The target is a DUF448 domain-containing protein from a Candidatus Rokubacteria bacterium, possibly just one domain of it.

Target sequence: MDDGTRERGTTRRWRRPGVSASAIPWRTCIGCRKVKPQADLMRLVRGPDGRVEMDRRGPGRGAYVCTSEECIGRALKGGRLAQAFRKPCEAGESLTRWVPRR

Starting binder sequence: QHYLNTNEITEKDFLAFVKYAEKKGIEILEIEAKPVKDGALVEIEYGPIGKYIYPDNYIYAKSKEDLIKKFKKMIEEVKAEQ

A model of the two together, with the target as the first chain:
């Protein structure tokens, strides 16, 4: 009730002194496990139904993968999505369309 | 019920989190807390860049107590990955 009419706060951030802001938007690809700029990666979010879709700006836990068939294919195997989100996952169409089907 | 407002997360709290992680040998480069419906989504950036492949680095917390508990668990799991 009250929190529906109150500001929930603003984004709060702590950054280690001496660390460049440009260095922070690097993420590890869950496919190839290489570190790359966040802008070069696809952001993935797990929805309430357990489906993982590309969601560059939506709220929620994010994981990252290179926008390539190889890396997305690796991300869809070996339970890597479930490891990244720590919950059961199902790959959504925004991911599966990147990988050939038999 | 009172849900975590990100303004309740103070500089002192961030420093305590960083210090806890440092005691466990975990370097933190950045902590970002974003307001979401019914609490906060907190994202951790670990150093050095590239050291961790699947770090548990996101916390969804509904209270400050919940955040502290989840943060401590997360750091222990990150440490165990080494």
């Amino acid at each position: 009730m009250d929190d529906g009419t109150r500001e929930r706060g603003t984004t709060r951030r702590w950054r280690r002194p001496g660390v460049s802001a440009s260095a922070i938007p690097w993420r590890t690809c869950i496919g190839c496990r290489k570190v790359k700029p966040q802008a070069d990666l696809m952001r993935l979010v797990r929805g309430p139904d357990g489906r993982v879709e590309m969601d560059r700006r939506g709220p929620g836990r994010g994981a990252y993968v290179c926008t390539s068939e190889e890396c997305i294919g690796r991300a869809l195997k070996g339970g890597r999505l479930a490891q990244a989100f720590r919950k059961p996952c199902e790959a959504g169409e925004s991911l599966t369309r990147w990988v050939p089907r038999r | 019920q009172h849900y975590l407002n990100t303004n309740e997360i103070t500089e002192k709290d961030f420093l305590a989190f960083v210090k806890y992680a440092e005691k466990k040998g975990i370097e933190i480069l950045e902590i970002e807390a974003k307001p979401v419906k019914d609490g906060a989504l907190v994202e951790i950036e670990y150093g050095p860049i590239g050291k961790y492949i699947y770090p548990d680095n996101y916390i969804y917390a509904k209270s400050k107590e919940d955040l502290i508990k989840k943060f401590k668990k997360m750091i222990e799991e990150v440490k165990a990955e080494q």

All structures and outcomes here are model predictions, and none has been checked by experiment.

Q: What does the replacement I68->V do in the binder's second helix?

A: The predicted effect is neutral. Neither isoleucine nor the smaller valine makes lasting contact with the target. The pose shifts, bringing binder E27 against target R16 and binder D56 into a salt bridge with target R27, but to no net benefit. The starting design remains the parent, the best design so far and the basis for the next variant.

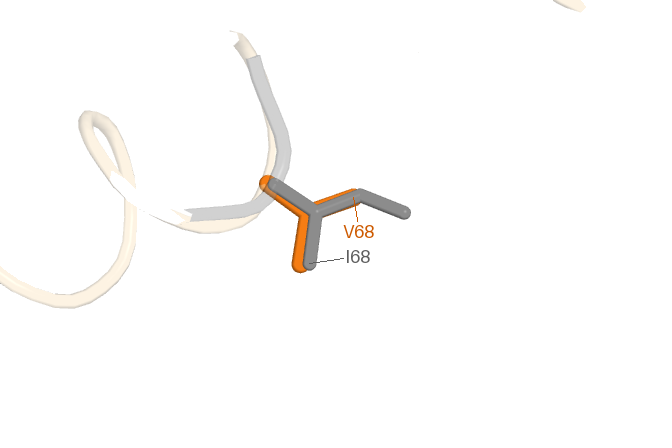
I68->V, with the old binder overlaid on the new pose, the old side chain gray and the new one orange; target residues, blue in close-ups, are too distant to appear. The close-ups each come from a single predicted structure, whose polar contacts are dashed; the text follows the consensus of the predictions, so the two can differ.

Q: How does I31->E fare in the first strand?

A: It is disfavored by the calculation. I31 pairs its backbone with that of target W14, whereas the variant cannot be placed on the target with confidence. Glutamate could make the same backbone hydrogen bond, so the trouble may be that a charged, poorer strand former unsettles this segment. I31 stays.

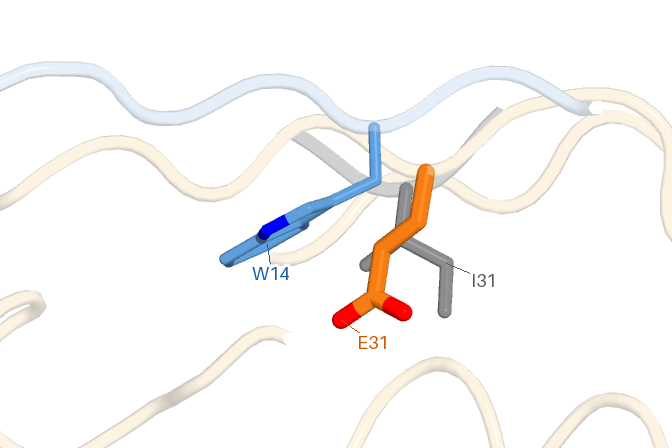
I31->E beside target W14.

Q: What about Y58->K, in the third strand?

A: The calculation finds little difference. Y58 has no persistent target contact in this parent. Lysine lies against target R43 and P59 and forms a backbone hydrogen bond with G60, but also puts a positive charge near R43, so gain and cost may cancel. The tyrosine is kept.

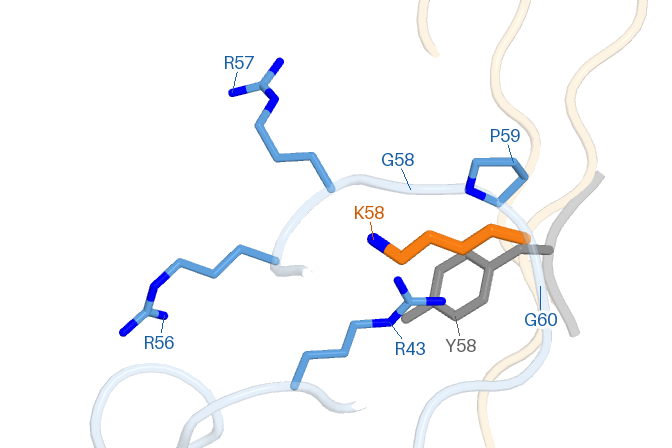
Y58->K, with the old binder overlaid on the new pose, near target R43 and the R56 to G60 loop.

Q: What happens with P55->E, in the same strand?

A: This variant is a far better predicted binder. Proline makes no regular contact, while glutamate forms a salt bridge with target R61. Next door, binder D56 gains salt bridges to target R27 and R43, and farther away the backbone of binder V36 hydrogen-bonds to target R8.

An acid suits this arginine-rich surface, and removing proline's rigid ring may also help the strand settle against it. The variant becomes the parent.

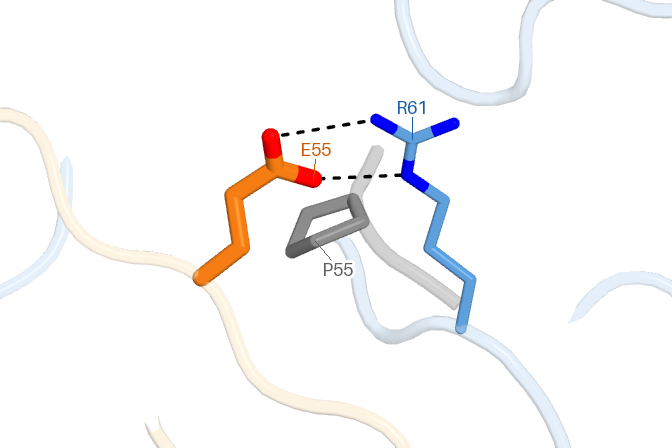
P55->E, with the old binder overlaid on the new pose, beside target R61.

Q: With E55 in place, what is the effect of N57->R?

A: The predicted effect is strongly negative. N57 rests against target G60 and R61 and hydrogen-bonds to the R61 backbone. Arginine touches the same residues, but gives up that bond and brings its positive charge close to R61. Binder N5, V36 and D56 also lose hydrogen bonds. Repulsion from R61 is a likely cause, and the replacement is dropped.

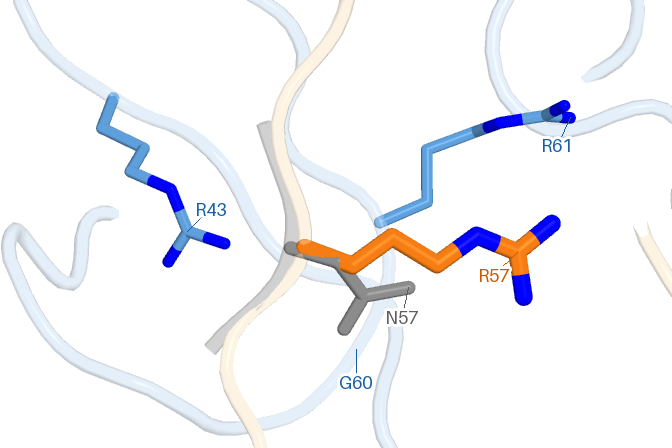
N57->R with target R43, G60 and R61.

Q: How does E81->L, near the end of the second helix, compare?

A: It is computed to be highly unfavorable. E81 forms salt bridges with target R61 and R86 and leans on the R86 side chain. Leucine only grazes R61, and binder Y60 loses contact with target P59. A hydrocarbon side chain cannot balance the arginines' charge, which probably explains the loss. The parent keeps E81.

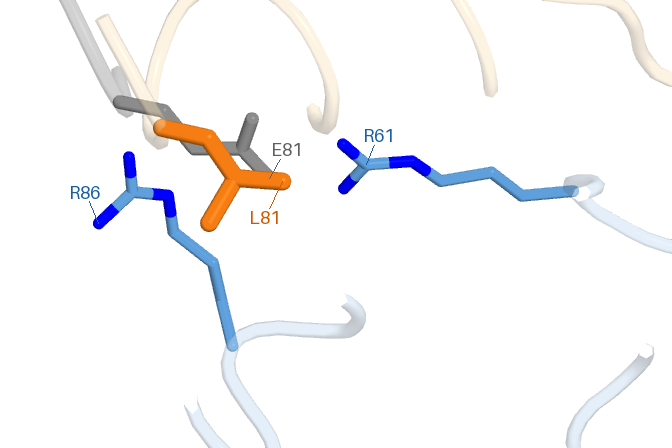
E81->L beside target R61 and R86.

Q: And E81->K?

A: The calculation strongly disfavors it. Lysine preserves the contact with target R86 but replaces the salt bridges with a like charge near R61. Binder Y58 picks up target G58, while V36, D56 and Y60 each lose an interaction. Together with the leucine result, this suggests that touching R86 is not enough without a negative charge. E81 stays.

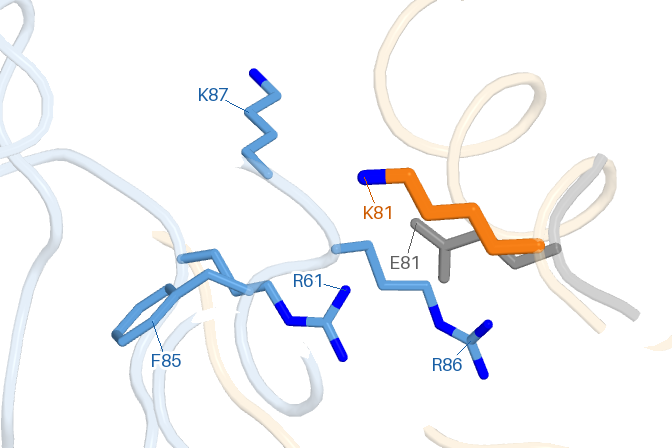
E81->K with target R61, F85, R86 and K87.

Q: What does V18->I do in the first helix?

A: The prediction is essentially unchanged. Valine and isoleucine both sit against target W14, and binder L15 loses its own contact with that tryptophan in the variant. The extra carbon seems only to redistribute the hydrophobic packing, and V18 is retained.

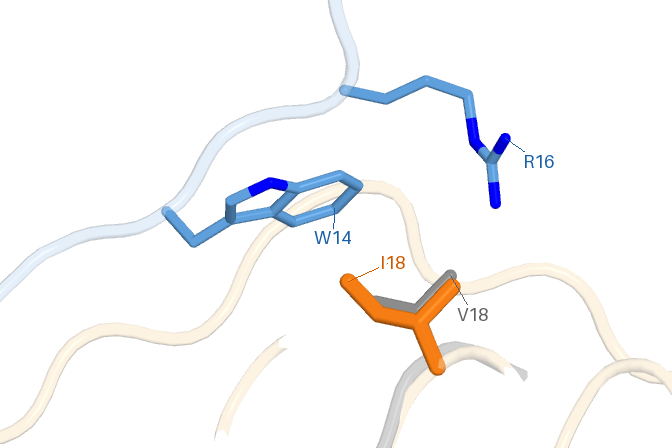
V18->I near target W14 and R16.

Q: What follows from D56->P in the third strand?

A: The result is a much poorer predicted binder. D56 forms salt bridges with target R27 and R43, hydrogen-bonds to the G62 backbone, and both touches and hydrogen-bonds to Y64. Proline merely rests against R27. The neighboring bridge from binder E55 to target R61 disappears too, as do contacts from binder V36 and Y60.

Proline has neither a carboxylate nor a backbone NH, so it probably undoes the charge pairing and the backbone pairing at once. D56 is kept.

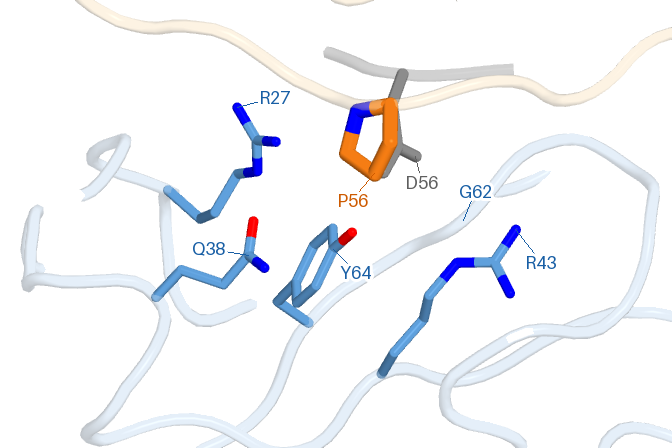
D56->P among target R27, Q38, R43, G62 and Y64.

Q: How does Y60->H fare, farther along that strand?

A: The predicted effect is positive. Tyrosine lies against target P59, while the smaller histidine only brushes it. A smaller polar ring might fit more easily beside this loop, but the contacts do not explain the gain. H60 joins E55 in the new parent.

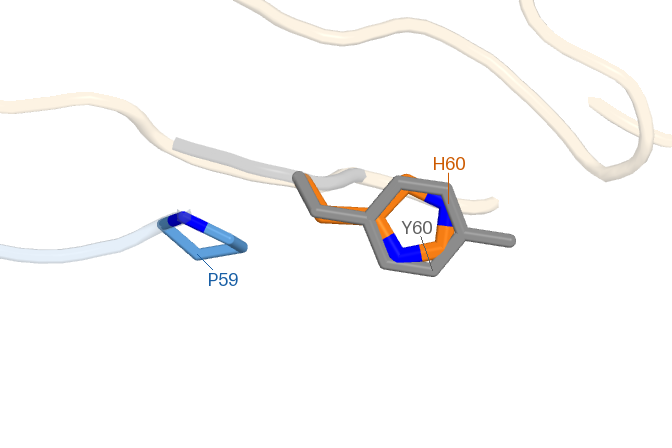
Y60->H beside target P59.

Q: What comes of D56->E?

A: It is computed to be unfavorable. Glutamate keeps the salt bridge with target R43 and the hydrogen bonds to G62 and Y64, and adds packing against R43, but it loses the bridge to R27. Aspartate's shorter reach appears to place the charge where both arginines can share it, so the parent keeps D56.

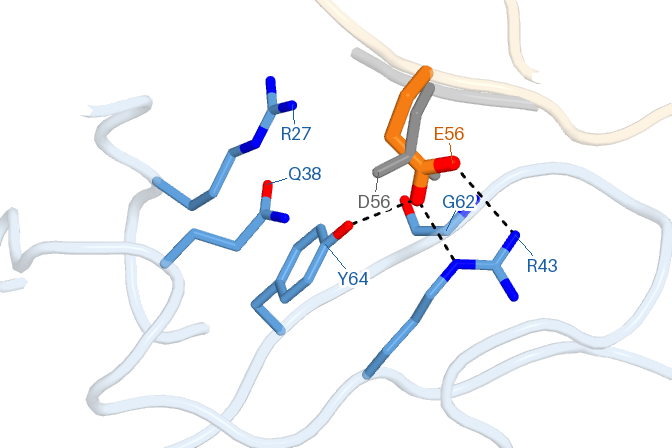
D56->E among target R27, Q38, R43, G62 and Y64.

Q: What does a larger side chain do at position 18, with V18->W?

A: The calculation rates it about level with the parent. Tryptophan keeps valine's contact with target W14 and extends to R16. Binder I31 also comes to touch W14, while binder N7 loses its hydrogen bond to the target T10 backbone. The position seems to accept hydrophobic side chains of very different sizes without rewarding bulk. V18 stays.

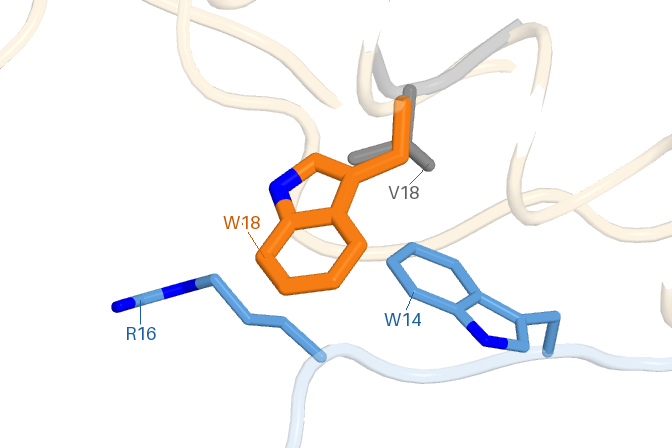
V18->W near target W14 and R16.

Q: What is the effect of Y58->F?

A: There is no appreciable predicted change. In the current parent, Y58 lies against target R43, R57 and P59, and its backbone pairs with G60. Phenylalanine reproduces all of this, suggesting that the hydroxyl contributes little. The replacement is not carried forward.

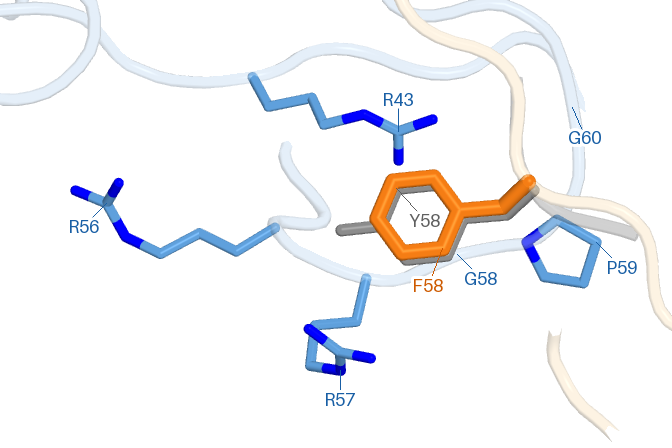
Y58->F with target R43 and the R56 to G60 loop.

Q: How does E55->D compare with the parent?

A: Its predicted effect is sharply negative. Glutamate forms a salt bridge with target R61, but aspartate loses it and makes only glancing contact with R27. A new contact between binder L29 and target R15 does not compensate.

The charge is the same, so the shorter side chain probably cannot reach its partner. This also suggests that the earlier gain from P55->E involves more than removing proline. E55 remains.

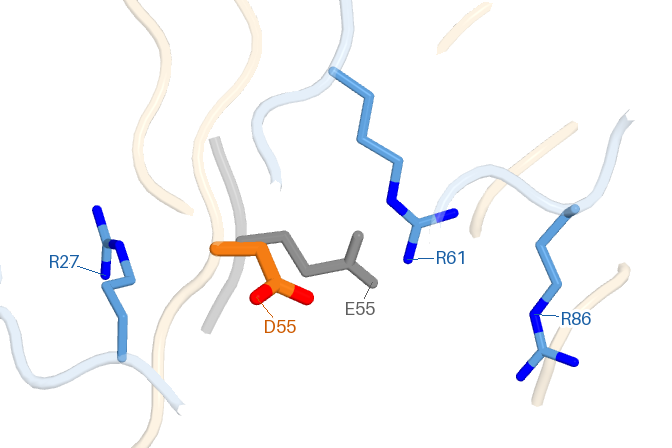
E55->D with target R27, R61 and R86.

Q: What happens with Y58->E?

A: This variant is heavily disfavored by the calculation. Glutamate retains the contact with target P59 and the backbone bond to G60, but loses tyrosine's packing against R43 and R57 and forms no salt bridge in return. Binder K34 also parts from target T11.

Tyrosine, phenylalanine and, in the starting design, lysine can all lie against R43, so a broad or long nonpolar surface may matter more here than charge. Y58 is kept.

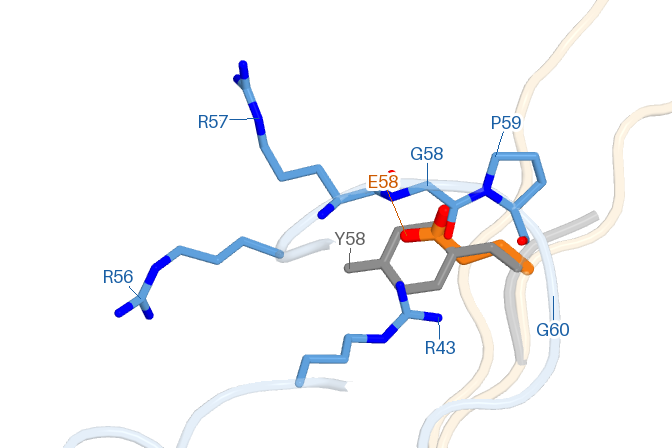
Y58->E with target R43 and the R56 to G60 loop.

Q: Where does E81->D leave the design?

A: It is a poorer predicted binder. Like glutamate, aspartate forms salt bridges with target R61 and R86 and touches R86, so the contacts do not account for the drop. Shorter reach or aspartate's weaker preference for helices could contribute. The parent keeps E81.

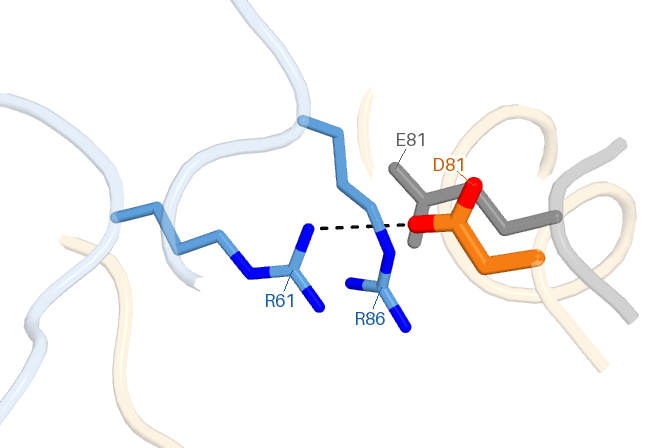
E81->D beside target R61 and R86.

Q: What does N57->W do in the third strand?

A: The calculation favors it. Tryptophan rests against target G60 and R61 as asparagine does, although without the hydrogen bond to the R61 backbone. Binder L41 now touches target R57, binder Y46 hydrogen-bonds to R61, and binder E55 adds a salt bridge to R86. Contacts from binder K34 to target T11 and binder Y58 to target P59 are lost.

A broad, uncharged ring is a plausible partner for an arginine, and the new contacts around it may help. Since tryptophan also forgoes the hydrogen bond, charge looks the likelier reason for the N57->R result. W57 is carried forward.

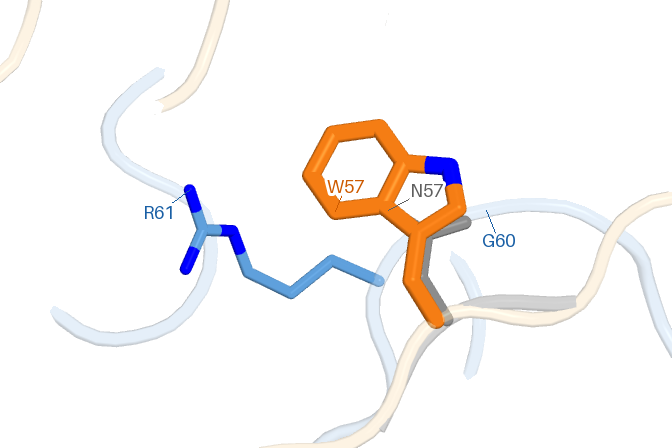
N57->W beside target G60 and R61.

This last variant is the best overall. It combines P55->E, Y60->H and N57->W, all in the third strand, and is a far better predicted binder than the starting design, with a confidently modelled interface.

Final binder sequence: QHYLNTNEITEKDFLAFVKYAEKKGIEILEIEAKPVKDGALVEIEYGPIGKYIYEDWYIHAKSKEDLIKKFKKMIEEVKAEQ

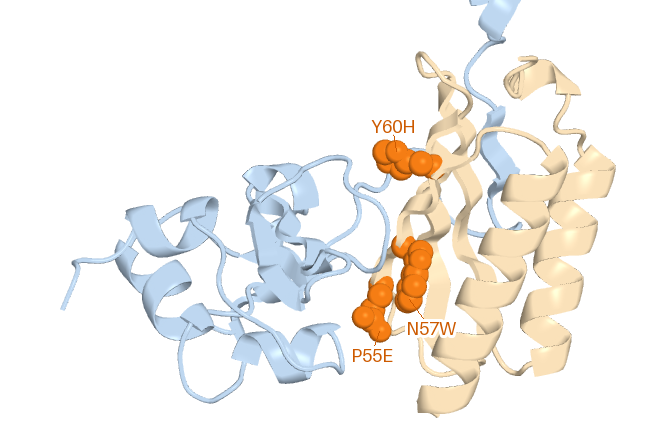
The whole final complex, with the target pale blue, the binder pale orange and the side chains that differ from the start as orange spheres.

Against this target, the predictions favor an extended strand backed by hydrophobic packing. Binder L29, I31 and A33 pair their backbones with target R16, W14 and R12, while binder F14, L15 and V18 cover W14. Binder E22, E27, E30 and E32 meet the arginines along that stretch, and the N5 to N7 loop hydrogen-bonds to the target backbone just before it. Most of these positions are unvaried here, but the calculation prefers isoleucine to glutamate at 31 and finds no benefit in extra bulk at 18.

Around target R27, R43, R61 and R86, the predictions favor acids of the right length: glutamate at binder 55 and 81, and aspartate at 56. Beside them they favor aromatic side chains, with tryptophan at 57 against target R61, tyrosine or phenylalanine at 58 against R43, and histidine at 60 by P59. They disfavor proline at 55 or 56, positive charge at 57 or 81, leucine at 81, and swapping aspartate and glutamate at 55, 56 or 81. Even on this arginine-rich target, added negative charge is not predicted to help everywhere, and at 58 it is best avoided.